Scientist: The target is a DUF469 family protein from Shewanella: MAQYYACKKSLIVTFRRKVMKLDKIDNKSKRLRKKLYLGEFAVFGFQLQCQLSCTTDSQYDAFTDELFVFLEAQQLCTVCGASKGRCDAIVLPEARYGAPEASAIAALKTWLENHSMVSEPMLGELQDLTYDEFEVV

The starting nanobody, numbered sequentially along its chain, is: QVQLQESGGGLVQAGGSLRLSCAASGTLFSSDNIGWYRQAPGKQREWVAGIYIFGLRRYADFVKGRFTISRDNAKNTVFLQMNSLKPEDTAVYYCNRLLFLSKVAYEPWGKGTQVTVSS

Predicted structure:
Amino acid sequence: MAQYYACKKSLIVTFRRKVMKLDKIDNKSKRLRKKLYLGEFAVFGFQLQCQLSCTTDSQYDAFTDELFVFLEAQQLCTVCGASKGRCDAIVLPEARYGAPEASAIAALKTWLENHSMVSEPMLGELQDLTYDEFEVV
Amino acid sequence: QVQLQESGGGLVQAGGSLRLSCAASGTLFSSDNIGWYRQAPGKQREWVAGIYIFGLRRYADFVKGRFTISRDNAKNTVFLQMNSLKPEDTAVYYCNRLLFLSKVAYEPWGKGTQVTVSS
């Protein structure tokens, strides 16, 4: 039972949590804002949680493969785990910067609600992947 | 299959420090969620700390800023720095892979490393 992800590149994204005063963001050069994921170069994602009626490793693999295909079509990717009757994930853009489109988020929610193996899908609010905290359950 | 080996335990006086190591065999260790648990005699195993994707770190309330979890990707190792140790920290400490963004660990457990804090 391993972690799965849909990003084609090896995304070991090592964002360091940083505390930054808002007035100091305007003083950074474009190069620094890109490096620190600030302002227009922020990257946003959201947490996804759902229950799965999967009982075999093959069923978990099938679900995650379907999820990855769906997300790729929406120009999204994910880092997720699917085991023990649940899926927990962070969904983020394929692009280096930016946020998932609202239409893509809505499409994902509908897809989960219509999926035969899924119950209780919950999508979190958009979060800054560098500076906001994720929920650990 | 990834294997984890705990080390670094020992006997220490109250107020002292120890650094535990969780060395991994295998690849892509830096993408795993790794945590520490402990089990004192006659008690249930309890979660102590976890390190997650994006450098996210979480600690049990009883840690109270005394422990620090960290990862050295070059050494394929996760550390638990334990400071200001108390006799109630005496336990066998285990490291394990965690479910994604979760305190829940996979099975099976390793042998652990004994930490004994004398008063």

All structures and binding effects here are computed, not measured.

What does L99H do in the binder's CDR3?

Colleague: L99 rests against target K84. Predicted binding is essentially unchanged, so the starting design remains the running best. Histidine keeps that contact, and binder D32 gains one with target Y4.

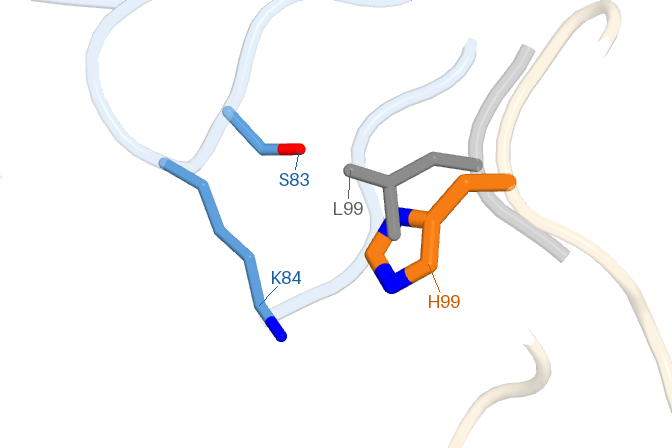
L99H beside target S83 and K84, with the old side chain gray, the new one orange and target residues blue. These views use one predicted model apiece and draw its polar contacts as dashes; some don't hold up in repeat predictions, and the text doesn't count them.

Scientist: What about S102G in the same loop?

Colleague: S102 only grazes target V136 and V137. Predicted binding is much weaker, and the mutant cannot be placed reliably on the target. Such light contacts don't explain the loss, though glycine may loosen the loop.

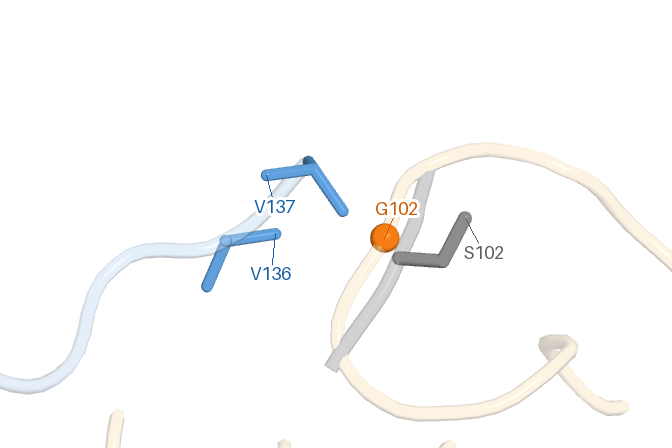
S102G overlaid on the earlier pose, near target V136 and V137.

Scientist: And L99N?

Colleague: This again replaces the leucine against target K84, and predicted affinity stays about level, so it isn't kept. Asparagine just brushes target A2, Y4, S83 and K84. Binder D32 meets target Y4 and binder K103 forms a backbone hydrogen bond with target V137, perhaps offsetting the lighter packing.

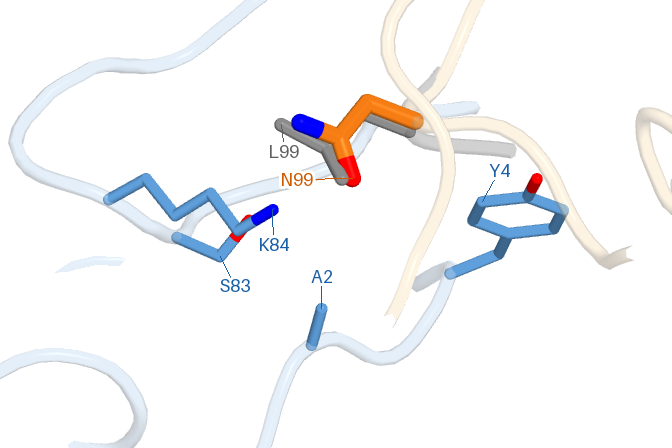
L99N among target A2, Y4, S83 and K84.

Scientist: How does I53Y in CDR2 fare with S102R?

Colleague: I53 lies against target V79, and S102 skims target V136 and V137. The pair is expected to reduce affinity sharply. No dependable complex emerges; either larger side chain might crowd the interface.

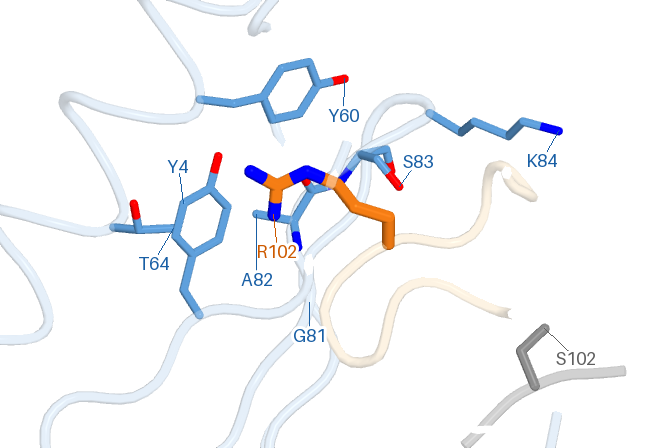
S102R overlaid on the earlier pose, with target residues including Y4, Y60 and K84.

Scientist: Suppose we combine Y52I, R58F, L99Y and F100Y?

Colleague: Y52 and R58 touch target V136, and R58 also makes a salt bridge to target E133 and a hydrogen bond to the F134 backbone. L99 meets target K84, while F100 nestles among target V79, C80, D88, A89 and I90. Predicted affinity is far lower, with no trustworthy pose. Losing the salt bridge or burying a hydroxyl could contribute, but the effects can't be separated.

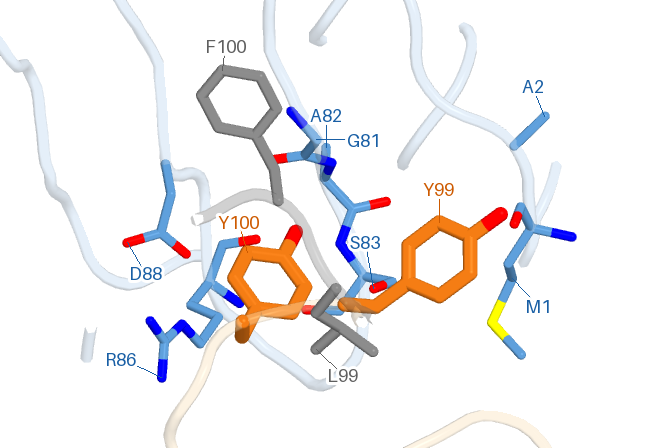
F100Y and L99Y overlaid on the earlier pose, with target residues including A2, G81 and D88.

Scientist: What happens with I53L and K103F?

Colleague: I53 contacts target V79, whereas K103 hardly reaches target V136 and V137. Together they are predicted to weaken binding greatly. The mutant's placement is uncertain, so contacts can't tell us which mutation is responsible.

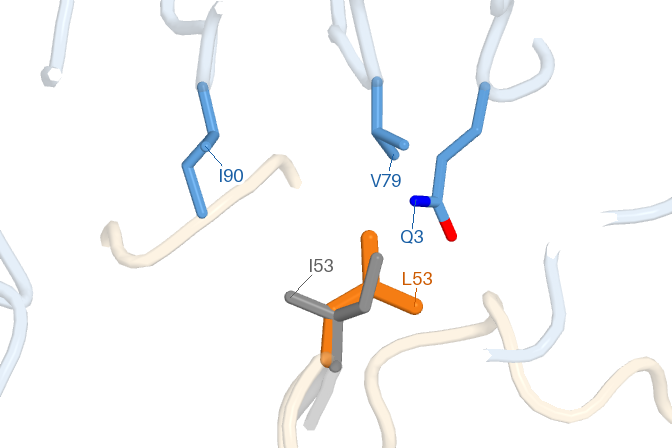
I53L overlaid on the earlier pose, near target Q3, V79 and I90.

Scientist: And F54Y alone?

Colleague: F54, in CDR2, sits among target F15, I90, L129 and F134. Predicted binding is far weaker, and no convincing pose remains. Tyrosine adds only a hydroxyl, which suggests that this hydrophobic patch lacks either room or a hydrogen-bond partner for it.

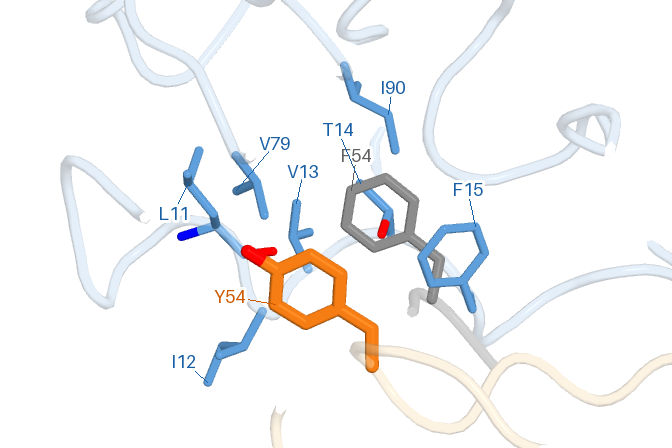
F54Y with target residues including F15, V79 and I90.

Scientist: What does S30T do in CDR1?

Colleague: S30 touches target I12. Expected affinity hardly moves, and the start is still the running best. Threonine makes no lasting contact, so that touch seems dispensable.

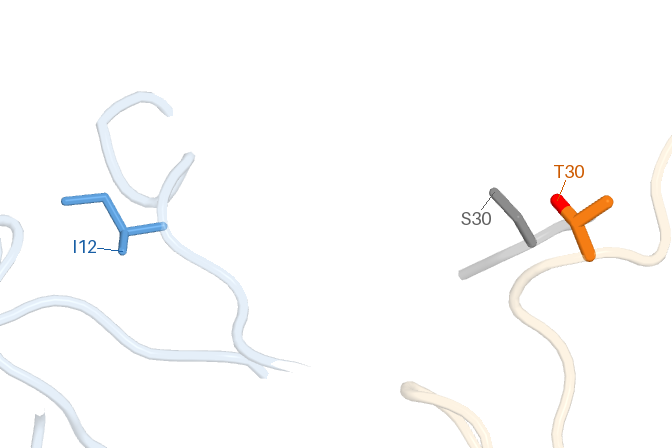
S30T beside target I12.

Scientist: How about Y52F, I53V, L56K and R58S, all in CDR2?

Colleague: Y52, I53 and L56 lean on target V136, V79 and F134 respectively, and R58 engages target E133, F134 and V136. This mutant has lower predicted affinity. F52 still meets target V136, and K56 takes over the salt bridge to target E133 while touching F134 and V136. However, V53 and S58 make only glancing contacts, and binder F54 loses target F15. The relocated charge may not replace arginine's hydrogen bond and packing.

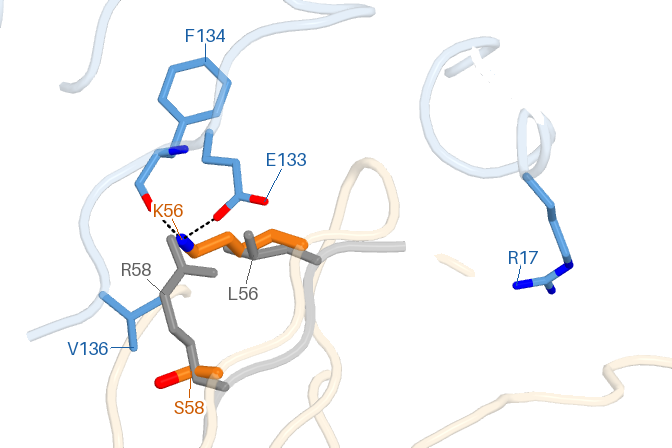
L56K and R58S with target R17, E133, F134 and V136.

Scientist: What of Y52L with L99R?

Colleague: Y52 contacts target V136, and L99 target K84. The combination is predicted to weaken binding severely, leaving no reliable pose. Arginine might repel that lysine, or position 52 might need its ring.

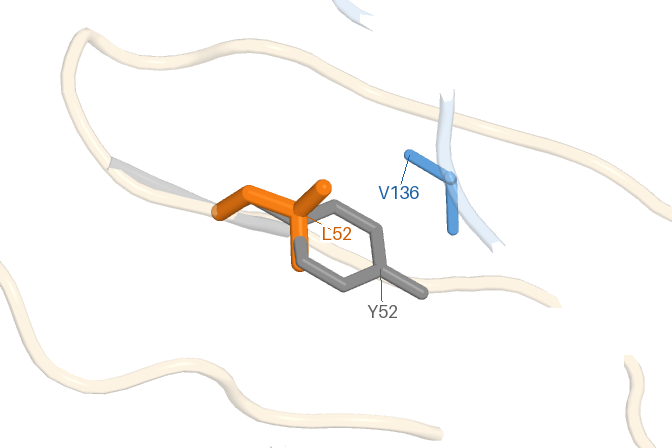
Y52L overlaid on the earlier pose, beside target V136.

Scientist: And F29L, I53L, V104E and Y106A together?

Colleague: F29 has no stable contact, I53 meets target V79, and V104 grazes target K84. Y106 lies against target M1 and hydrogen-bonds to its backbone. Predicted binding is weaker. L53 retains target V79, E104 forms a salt bridge with target K84, and the backbone of binder A105 hydrogen-bonds to that lysine. Neither L29 nor A106 holds a contact. These changes don't clearly explain the decline.

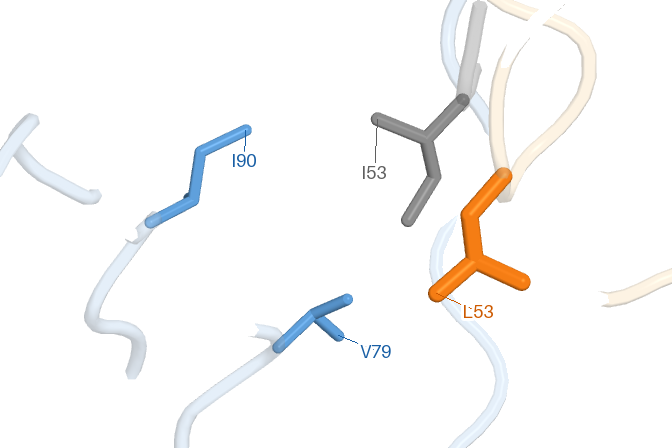
I53L beside target V79 and I90.

Scientist: What does F100L do by itself?

Colleague: F100 spans target V79, C80, D88, A89 and I90, all in strands. The mutation is expected to reduce affinity. Leucine picks up target Y4 but loses C80 and I90. Binder L101 gains target F134, while binder F54 loses target F15. The broad ring probably fills this site better.

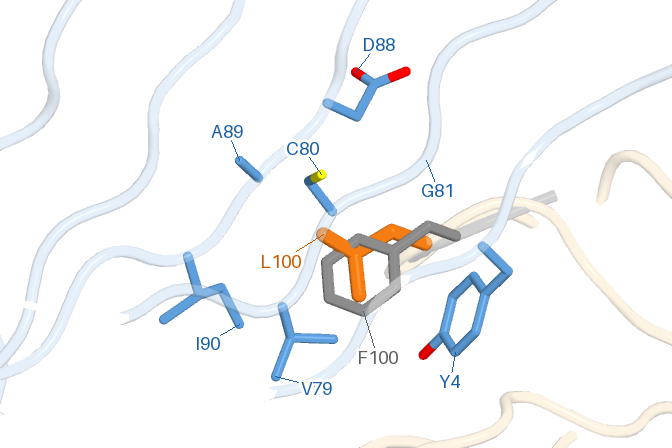
F100L among target Y4, V79, C80, G81, D88, A89 and I90.

Scientist: And Y106G?

Colleague: That removes the CDR3 tyrosine contacting target M1. Predicted affinity is higher, making this the running best. Glycine merely brushes target A2, but binder D32 and R97 now meet target Y4, and binder L99 reaches target A2. Removing the ring may let the target's N-terminal strand settle closer.

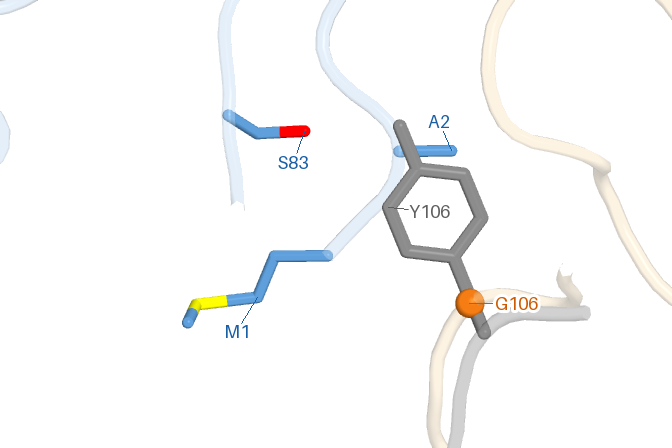
Y106G near target M1, A2 and S83.

Scientist: On that background, what about S30Y, Y52F, L56F and V104E?

Colleague: Here S30 skims target V13 and T14, Y52 contacts target V136, L56 contacts target E133 and F134, and V104 grazes target K84. The set is predicted to strengthen binding, so all four carry forward.

Y30 has no persistent contact, F52 keeps target V136, F56 covers target E133, F134 and V136, and E104 forms a salt bridge with target K84. Binder L101 gains target F134, and binder K103 a backbone hydrogen bond with target V137. Meanwhile binder R58, R97 and A105 lose contacts with target V136, Y4 and K84 respectively. Wider aromatic packing and the charge pair plausibly help, though neither is isolated.

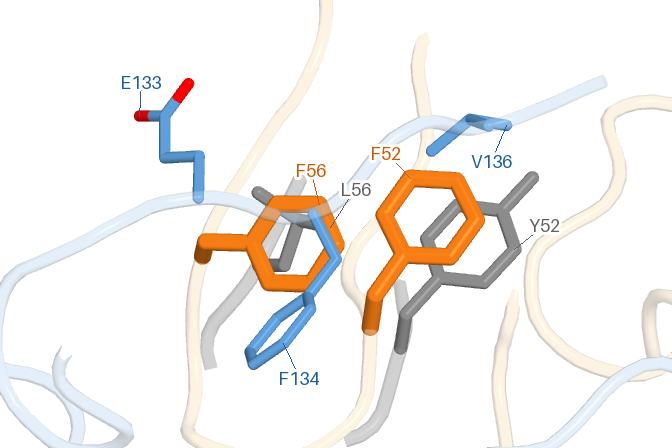
L56F and Y52F with target E133, F134 and V136.

Scientist: What if we add I53V and R57T?

Colleague: I53 rests on target V79, and R57 scarcely touches target E133. Predicted binding is stronger than for the running best, and both are kept. V53 only brushes target I90, and T57 target E133, so contacts don't account for the gain.

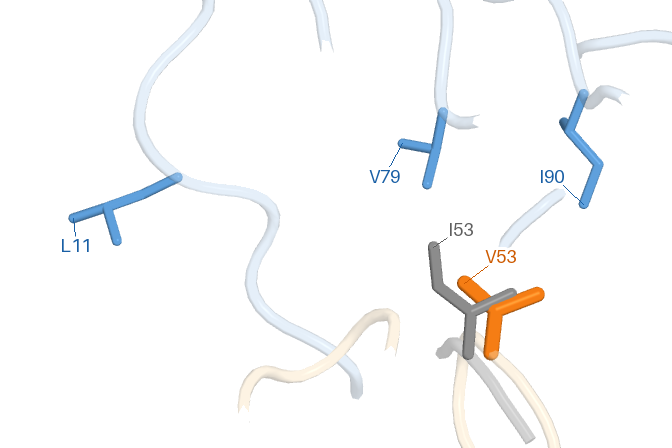
I53V near target L11, V79 and I90.

Scientist: Which design comes out best overall?

Colleague: The one carrying S30Y, Y52F, I53V, L56F, R57T, V104E and Y106G. Its interface is confidently modelled, and its predicted affinity is far higher than the start's: QVQLQESGGGLVQAGGSLRLSCAASGTLFYSDNIGWYRQAPGKQREWVAGIFVFGFTRYADFVKGRFTISRDNAKNTVFLQMNSLKPEDTAVYYCNRLLFLSKEAGEPWGKGTQVTVSS

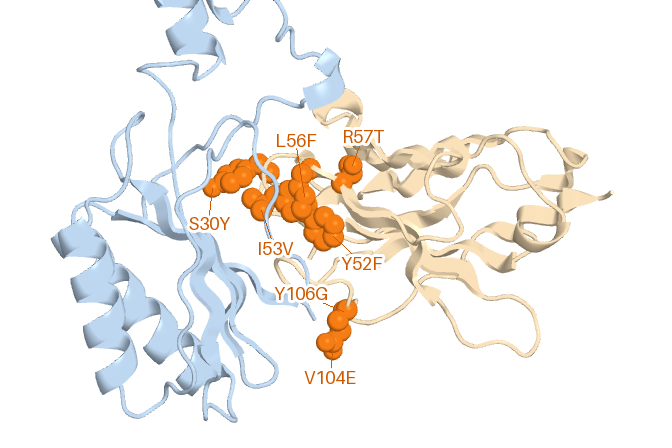
The final complex, with the target pale blue, the binder pale orange and side chains that differ from the start as orange spheres.

Scientist: So what does this target want from a binder?

Colleague: The predictions favor a hydrophobic center, with binder F54 against target I90, L129 and F134, and binder F100 across the target strands bearing V79 and I90. Binder L101 packs alongside and pairs its backbone with target V137.

Around that center they favor aromatic rings at binder 52 and 56 near target V136, and complementary charges: binder R58 for target E133, and binder E104 for target K84. That evidence comes only from combined mutations. Glycine is preferred to tyrosine at binder 106, and in the final design binder D32, N33 and L98 all engage target Y4.

Binder position 99 tolerates histidine or asparagine. The predictions argue against a hydroxyl on binder F54, shrinking binder F100 to leucine, or replacing binder S102 with glycine.